Designing a minibinder against a corrinoid adenosyltransferase

A phenylalanine sits on one of the target's helices, with a pair of arginines and a glutamate for neighbours, making a greasy patch with charged edges. The target is a corrinoid adenosyltransferase from a Deltaproteobacteria bacterium, and the minibinder built against it was 74 residues long. Every structure and every binding outcome here was computed, not measured.

Target sequence: MSSGHIRVYTGDGKGKTTSALGEALNTLCANKCVCVFQFMKPALRRGEELLINWFPHDLVFLPVGKPGFIHSHKVSDPSVPRHTLDMIKAERALRFAREVMHGEQYHLMILDEINMAIYFQMIPLKEVLSLIDDKPPGMNLVLTGQKAHPEVMKRAHQVIEIRNVRHYYNQGVQARMGIEY

Starting binder: ERKPLLLSDGDFILVVLNRSQFEKYVEEVRRIAEELGIPMEVHEPLPGEFTLIFVASGEKARRFRERVREVLSR

Predicted complex (target, then binder):
């Protein structure tokens, strides 16, 4: 029996997170559970809010960058630089993602914006590669964000690059949309 | 249906609940925390997604996690 897939959405175009949420919707509509860890940006888009509202019993959305999720306000040390605190939060989130992944309650895990977290060195590449390599066979895993690392892409069954082609179209380039897809 | 999450990293303990789980479990989890002298933070970082945050170590933390895991498994 085939095992679950690993898919990477990368590139500088819009739609990476939306595409991942489309996969989440398909999973949720099949009565299966989905877990999303959102790294980096805490802002929700309207589609994300709707999905959370429609599937509160099957979808867990874990916004790593938002206050009140992965860091205690009561134990903050003001002498710790902000970027160091952000790294600690991201590494903790990855350890929680591993724990959730191996609890095997979820059919799909989405690591949203994790490619950028790796790129900005917020989390060690080695830890992410270990997580991918240790994925349970039946779970689907999706990683999103610009500038996906080559070693991450090597481990994916599919890599989808979404490019911003509006510049080419608006500059008089013949409507050859899809050339950059 | 998603289950409550009880996650730990060192002294940091996190419980993640949706609205119905929060309504069902928060008061008993609060009572356990109070009994063990562990302050509880309650947050709603996204509408309908609740997090309970605890910082504790040693035997106190072990007893807390054990009792909370039982409550959340009902």
């Amino acid at each position: 029996m085939s095992s679950g897939h690993i898919r990477v959405y990368t590139g500088d175009g819009k739609g990476k997170t939306t595409s991942a949420l489309g996969e989440a919707l398909n999973t949720l509509c099949a009565n299966k559970c989905v877990c999303v860890f959102q790294f980096m940006k805490p802002a929700l888009r309207r589609g994300e809010e709707l999905l959370i509202n429609w599937f509160p019993h099957d979808l867990v959305f874990l916004p790593v960058g938002k206050p009140g999720f992965i860091h205690s306000h009561k134990v903050s040390d003001p002498s710790v630089p902000r970027h160091t605190l952000d790294m600690i939060k991201a590494e903790r989130a990855l350890r929680f993602a591993r724990e959730v992944m191996h609890g095997e309650q979820y059919h799909l895990m989405i690591l949203d914006e994790i490619n950028m977290a790796i790129y900005f060195q917020m989390i060690p590449l080695k830890e992410v590669l270990s997580l991918i390599d240790d994925k349970p066979p039946g779970m689907n895993l999706v990683l999103t964000g610009q500038k996906a690392h080559p070693e991450v892409m090597k481990r994916a069954h599919q890599v989808i690059e979404i490019r911003n082609v509006r510049h080419y179209y608006n500059q008089g380039v013949q409507a050859r949309m899809g050339i950059e897809y | 249906e998603r289950k409550p999450l009880l996650l730990s990293d060192g002294d940091f303990i996190l419980v993640v609940l949706n609205r119905s789980q929060f309504e069902k479990y928060v008061e008993e989890v609060r009572r356990i925390a109070e009994e063990l002298g562990i302050p509880m933070e309650v947050h709603e970082p996204l509408p309908g997604e609740f997090t309970l945050i605890f910082v504790a170590s040693g035997e106190k933390a072990r007893r807390f996690r054990e009792r909370v895991r039982e409550v959340l498994s009902r």

The phenylalanine is the target's F96. In the starting model, the binder's L7, F12 and L14 gathered around it, while the binder's D9 formed salt bridges with the target's R92 and R95. The binder's N-terminus lay along the target's H57 to V60, and its third and fourth strands met the target loop around G68. A script chose the replacements, applying each set to the best design so far.

Trial 1 was N18R/H43F. Carrying this pair, the binder was predicted to bind more strongly than the starting design. On the binder's second strand, N18 had hydrogen-bonded to the backbone of the target's P56, whereas the longer arginine lay against the target's H57 and hydrogen-bonded to it. On the third strand, H43 had touched the target's G68, and the phenylalanine covered P67 as well. Proline and glycine offer a good resting place for a nonpolar ring, though either replacement could have supplied the gain. Both were kept.

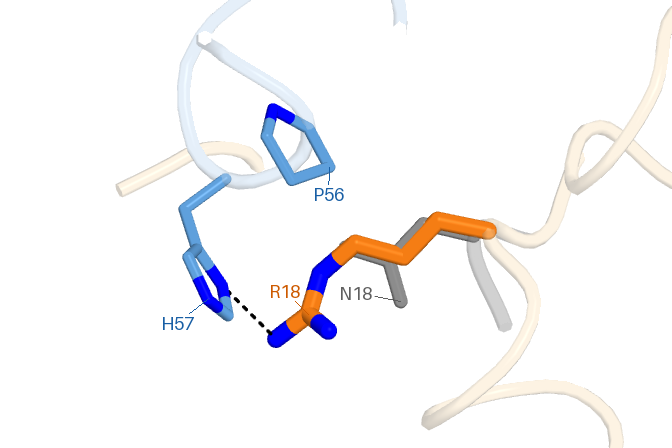
N18R beside the target's P56 and H57, with the old side chain in gray, the new one in orange and target residues in blue. Only one of the repeated predictions is pictured each time, with dashes for its possible hydrogen bonds; a bond that most other predictions lack is treated as absent in the text.

Trial 2 tried L7K/S8R on the first strand. With these included, the binder was predicted to fall far short of the best design so far, and it had no reliable placement on the target. L7 had nestled against the target's F96, E99 and V100, while S8 had little contact. Putting a charge on that largely nonpolar surface may have been costly, but the arginine's part cannot be separated out.

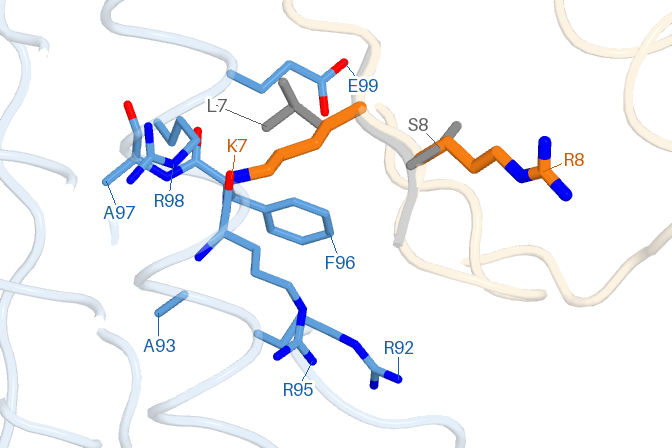
L7K/S8R laid onto the earlier design's pose, near the target's R95, F96 and E99.

In trial 3, swapping in L46V/I53E left the binder with stronger predicted binding. From a binder loop, L46 had reached the target's L44, F61, P63 and K66. The smaller valine kept L44 and P63 and traded the others for I52, while the neighbouring binder residue P45 gained a backbone hydrogen bond to K66. On the fourth strand, the glutamate stayed against the target's G68 and added a hydrogen bond to the backbone of F69, which an isoleucine side chain cannot make. A better loop fit, the new bond or both may have helped. This design, which included the trial 1 pair, became the best design so far.

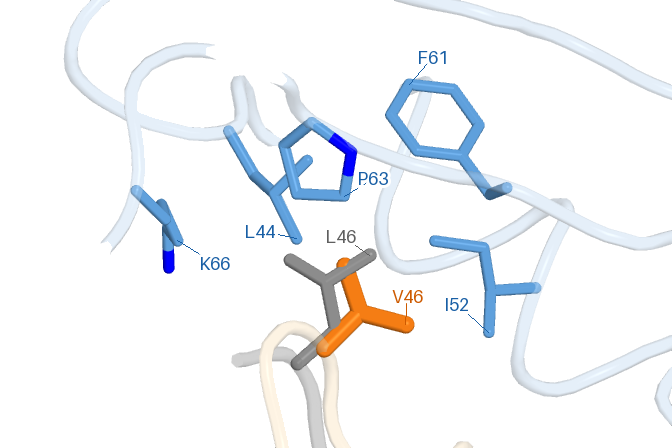
L46V among the target's L44, I52, F61, P63 and K66.

Trial 4 modified the binder through L6P/E49D, and its predicted affinity fell sharply, with no dependable pose. L6 had only brushed the target's E99, but proline lacks a backbone NH and could have distorted the first strand. E49, on the fourth strand, had lain against the target's V60 and F61 and hydrogen-bonded to the F61 backbone. Aspartate is a carbon shorter and may not have reached.

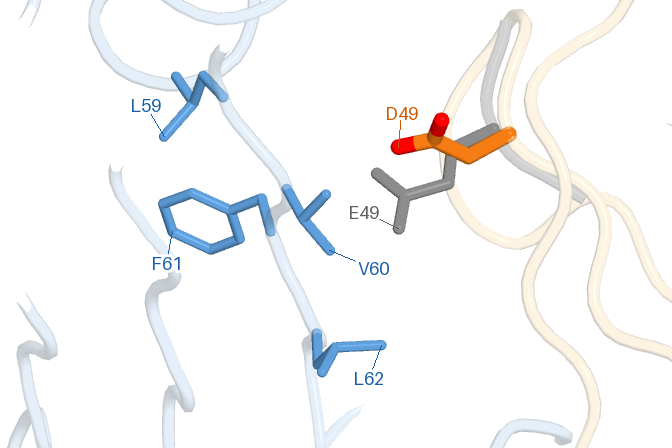
E49D beside the target's L59 to L62.

Trial 5, K3F/E41Y, was a large loss for predicted binding. The backbone of the binder's K3 had hydrogen-bonded to the target's Q105, and the phenylalanine leaned on V60 instead. On the third strand, E41 had hydrogen-bonded to the target's S72, while the tyrosine found no lasting partner. The new rings apparently did not make up for the polar contacts they displaced.

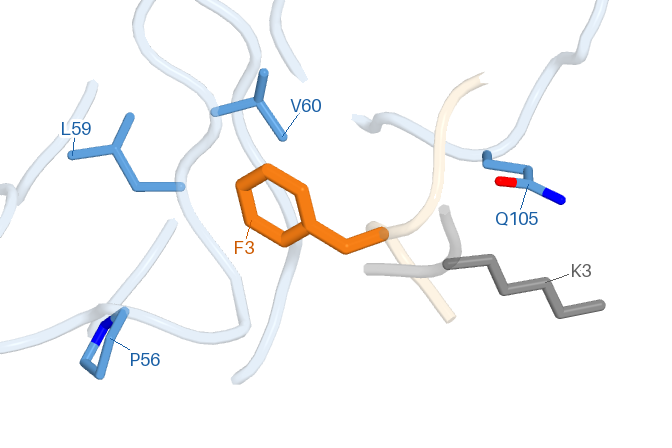
K3F near the target's V60 and Q105.

Trial 6 was R2E/F12H. Carrying these, the binder was predicted to interact far more weakly than the best design so far and could not be placed with confidence. R2 had hydrogen-bonded to the backbone of the target's P56, H57 and L59 and lain against V60 and Y106. F12 had been tucked among the target's F69, I70, H71, R92 and F96. Reversing one charge and making one ring polar disturbed two well-connected positions at once, so either might explain the result.

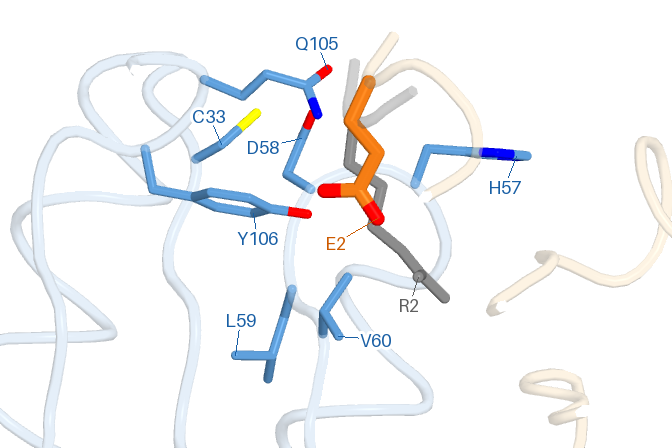
R2E near the target's H57, D58, L59, V60 and Y106.

Trial 7 brought in R2D/P47V. As long as these were present, the binder was expected to underperform the best design so far by a wide margin. The aspartate kept the backbone pairing with the target's H57, touched C33 and hydrogen-bonded to Y106, but lost the bonds to P56 and L59. Arginine can donate hydrogen bonds to backbone carbonyls and a carboxylate cannot, which may account for the drop. Binder loop position 47 hardly met the target before or after, though losing proline could have loosened the loop.

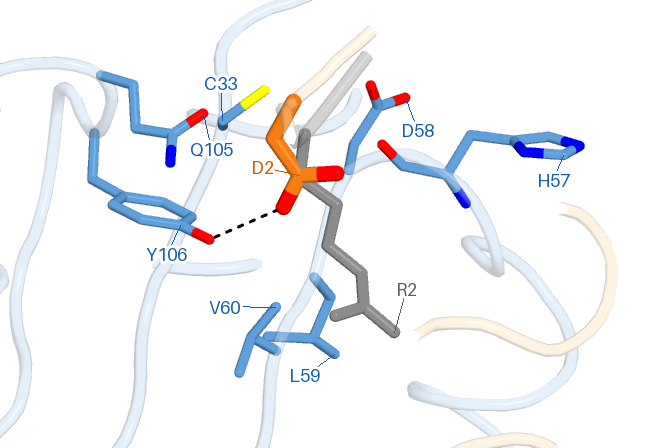
R2D near the target's C33, H57, L59 and Y106.

In trial 8, swapping in S8N/E49K made the design a much weaker predicted binder. The asparagine lost the backbone hydrogen bond that S8 had by then formed with the target's E99. The lysine left the target's V60 and F61 for I52 and the backbone of P56 and L59, while the binder's R2 lost its own bond to P56. The two positive side chains may have been competing for the same carbonyls.

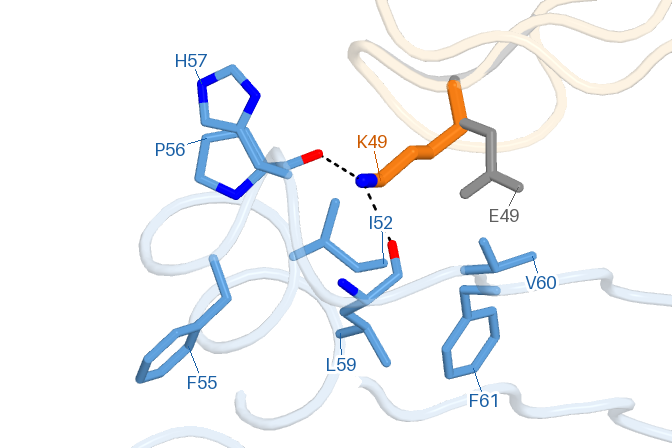
E49K near the target's I52, P56, L59 and F61.

Trial 9 changed the binder through F12W/P47L, and its modelled affinity dropped steeply. The tryptophan held on to the target's I70, R92 and F96 but lost F69 and H71, suggesting a poorer fit for the larger ring. The leucine found new contacts with the target's L44, F61 and P63, while the binder's P45 lost its hold on P63 and K66. The added nonpolar contact seems to have come at a neighbour's expense.

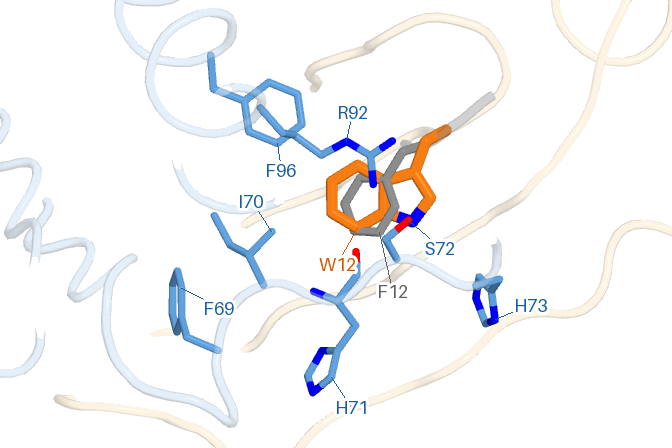
F12W among the target's F69, I70, H71, R92 and F96.

Trial 10, L6R/V46H, was a heavy loss for predicted binding and yielded no trustworthy pose. V46 had sat among the target's L44, I52 and P63, a nonpolar cluster that probably suits a polar histidine poorly. L6 made little contact, so any harm from the arginine may have been indirect.

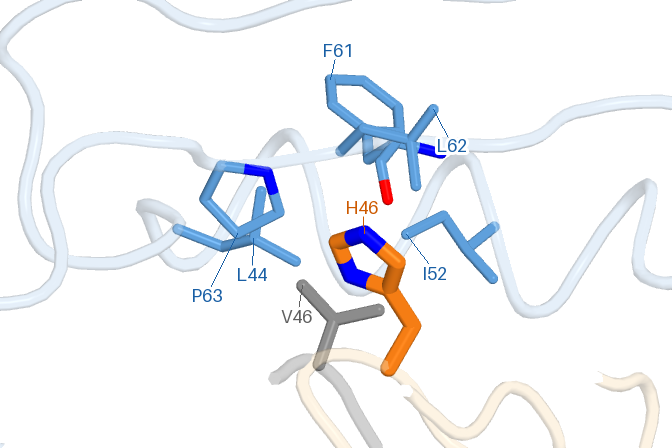
V46H near the target's L44, I52 and P63.

Trial 11 combined F12H/L14F on the second strand. With this pair, the binder's computed interaction was far weaker than that of the best design so far. Of the target residues that had surrounded F12, the histidine kept only R92. The new phenylalanine extended from L14's contact with the target's F96 to I70 and R92 as well. It thus took over some of F12's partners, but a ring presented from this position apparently could not stand in for the original.

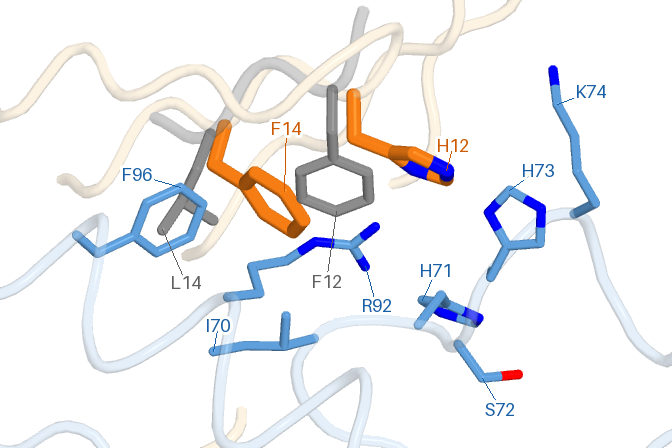
F12H/L14F near the target's I70, H71, R92 and F96.

Trial 12 tried E1R/R2Y. With these in place, the binder was predicted to trail the best design so far badly. Position 1 still touched the target's H57 but lost its backbone hydrogen bond to D58. The tyrosine kept the backbone pairing with H57 and lay against V60 and Y106, yet made neither bond to P56 and L59. As with aspartate, this suggests that occupying the space was not enough without arginine's hydrogen bonds, although E1R may have contributed.

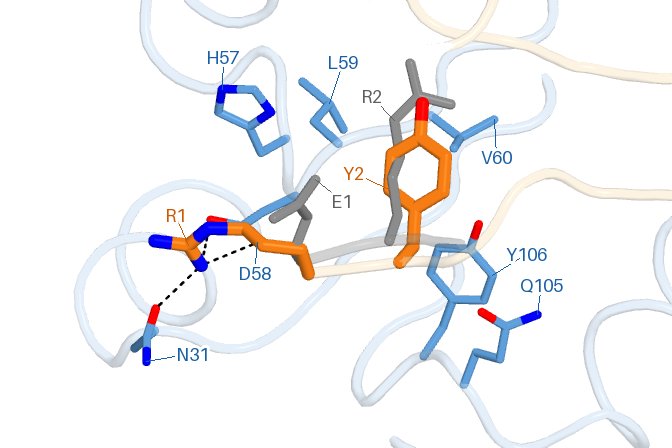
E1R/R2Y near the target's H57, D58, V60 and Y106.

In trial 13, swapping in L5H/L6A left predicted binding much weaker and the binder's position uncertain. L5 had rested on the target's V100, a natural partner for leucine and less so for histidine. Alanine removed little direct contact, but it favors strands less than leucine does and may have weakened this one.

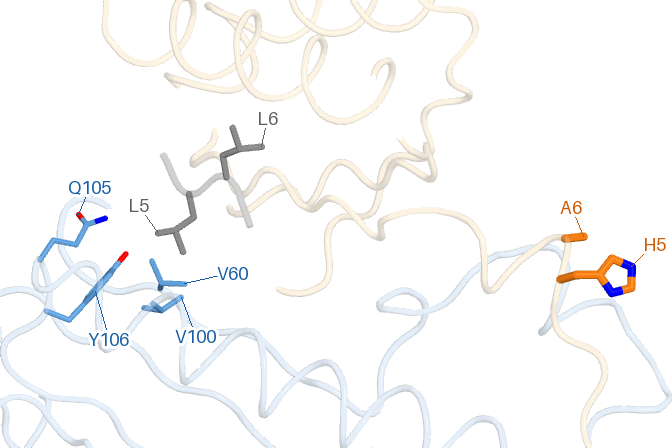
L5H/L6A laid onto the earlier design's pose, near the target's V60, V100 and Y106.

Trial 14 altered the binder through L5M/L14Y, and its predicted affinity fell a long way. The methionine reached beyond the target's V100 to V60, L62 and Y106. The tyrosine kept the target's F96, added I70 and hydrogen-bonded to the H71 backbone. These gains do not explain the outcome. However, the binder's L7 lost V100 and its F12 lost F69 and I70, so the newcomers may have crowded their neighbours.

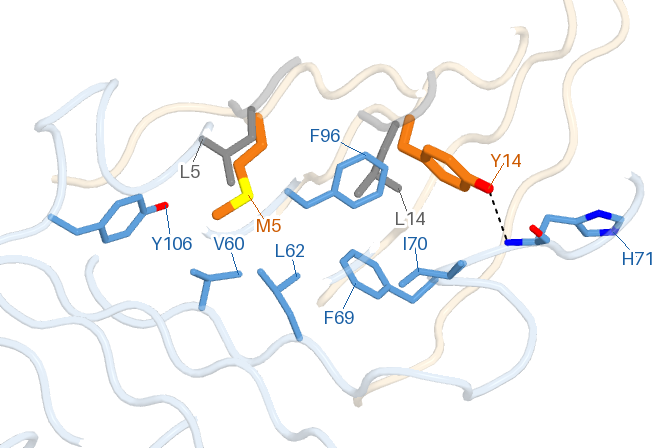
L5M/L14Y near the target's V60, L62, I70, H71 and F96.

Trial 15, L6E/L7Y, was a major loss for modelled binding. Position 6 still only grazed the target's E99. The tyrosine left the target's V100 for R92 and R95, keeping F96 and E99 and hydrogen-bonding to the R92 backbone. The binder's D9 lost contact with R95 and F96, and S8 lost its bond to E99, as though the ring had unsettled that end of the strand.

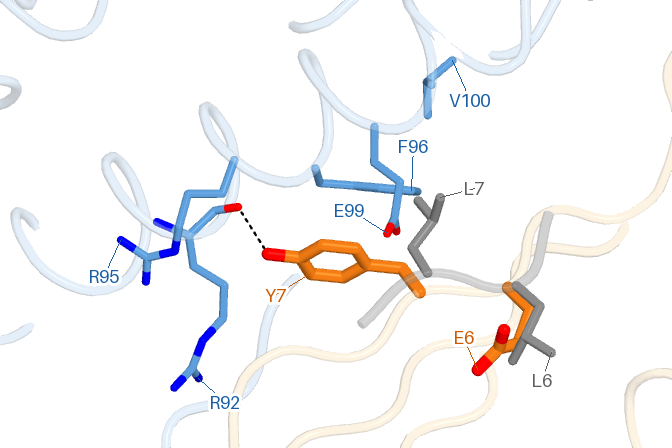
L6E/L7Y along the target's R92, R95, F96, E99 and V100.

Trial 16 was L6R/P45F. Carrying these, the binder was predicted to bind far less well than the best design so far, and no convincing pose emerged. P45 had touched the target's P63 and made the backbone bond to K66. Phenylalanine is bulkier and does not constrain the backbone as proline does, so the loop may have changed shape. L6R had also been part of trial 10, however, and could have caused both drops.

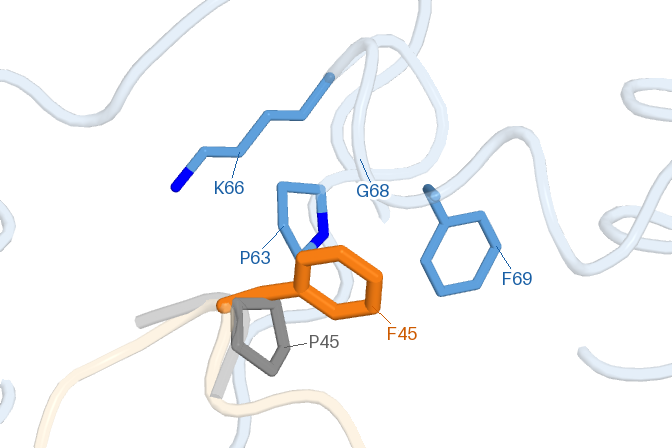
P45F near the target's P63, K66, G68 and F69.

Trial 17 introduced S8G/E53M. With these included, the binder was expected to lag far behind the best design so far. The methionine touched the target's I70 but gave up G68 and the hydrogen bond to F69. The glycine kept the backbone bond to the target's E99, yet the binder's D9 lost its salt bridge with R92 and came close to the like-charged E99. A more flexible strand, the missing bond to F69 or both could have been responsible.

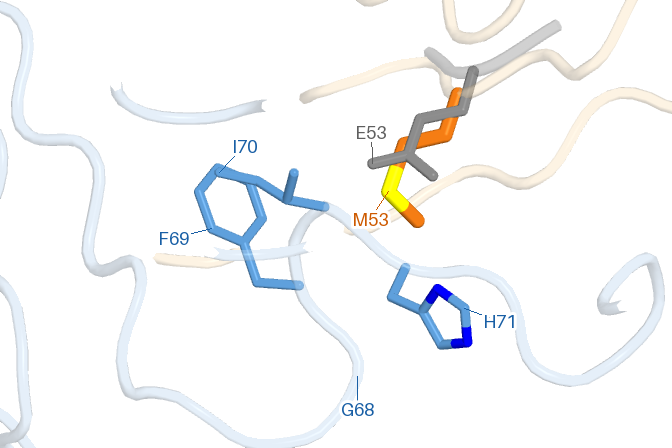
E53M beside the target's G68, F69, I70 and H71.

The best design overall was the one from trial 3, carrying N18R/H43F/L46V/I53E. It was predicted to bind far better than the starting design, and its interface was modelled with confidence.

Final binder: ERKPLLLSDGDFILVVLRRSQFEKYVEEVRRIAEELGIPMEVFEPVPGEFTLEFVASGEKARRFRERVREVLSR

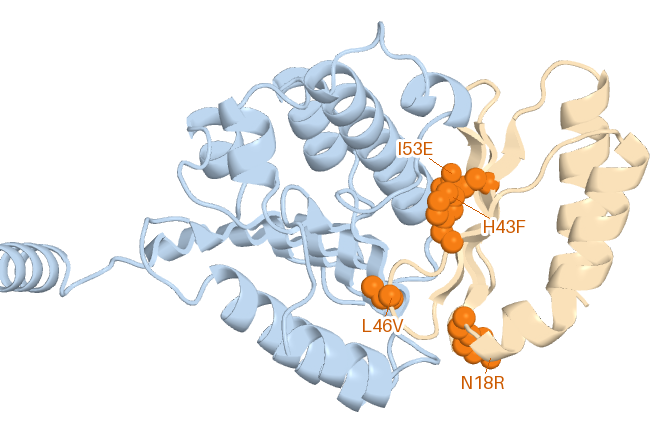
The final complex, with the target in pale blue, the binder in pale orange and the side chains that differ from the start as orange spheres.

Because replacements always came in pairs, the preferences at single positions are inferences. Around the target's F96 and V100, the predictions favor nonpolar side chains of the original size: leucines at binder positions 5, 7 and 14 and phenylalanine at 12, with D9 alongside to meet the target's R92 and R95. Along the target's P56 to F61, they favor arginines at binder positions 2 and 18 and glutamate at 49, all long enough to reach their hydrogen-bond partners. Around the target's P63 to S72, they favor a nonpolar ring at binder position 43, proline at 45, a compact valine at 46, and glutamates at 41 and 53 to bond with S72 and the F69 backbone.

The predictions argue against polar or oversized side chains around the target's F96, acids at binder position 2, and extra contacts won by displacing a neighbour. They also give reason for caution with binder residues L6, S8 and P47, whose side chains had little contact with the target, since every pair that changed one was predicted to bind far worse.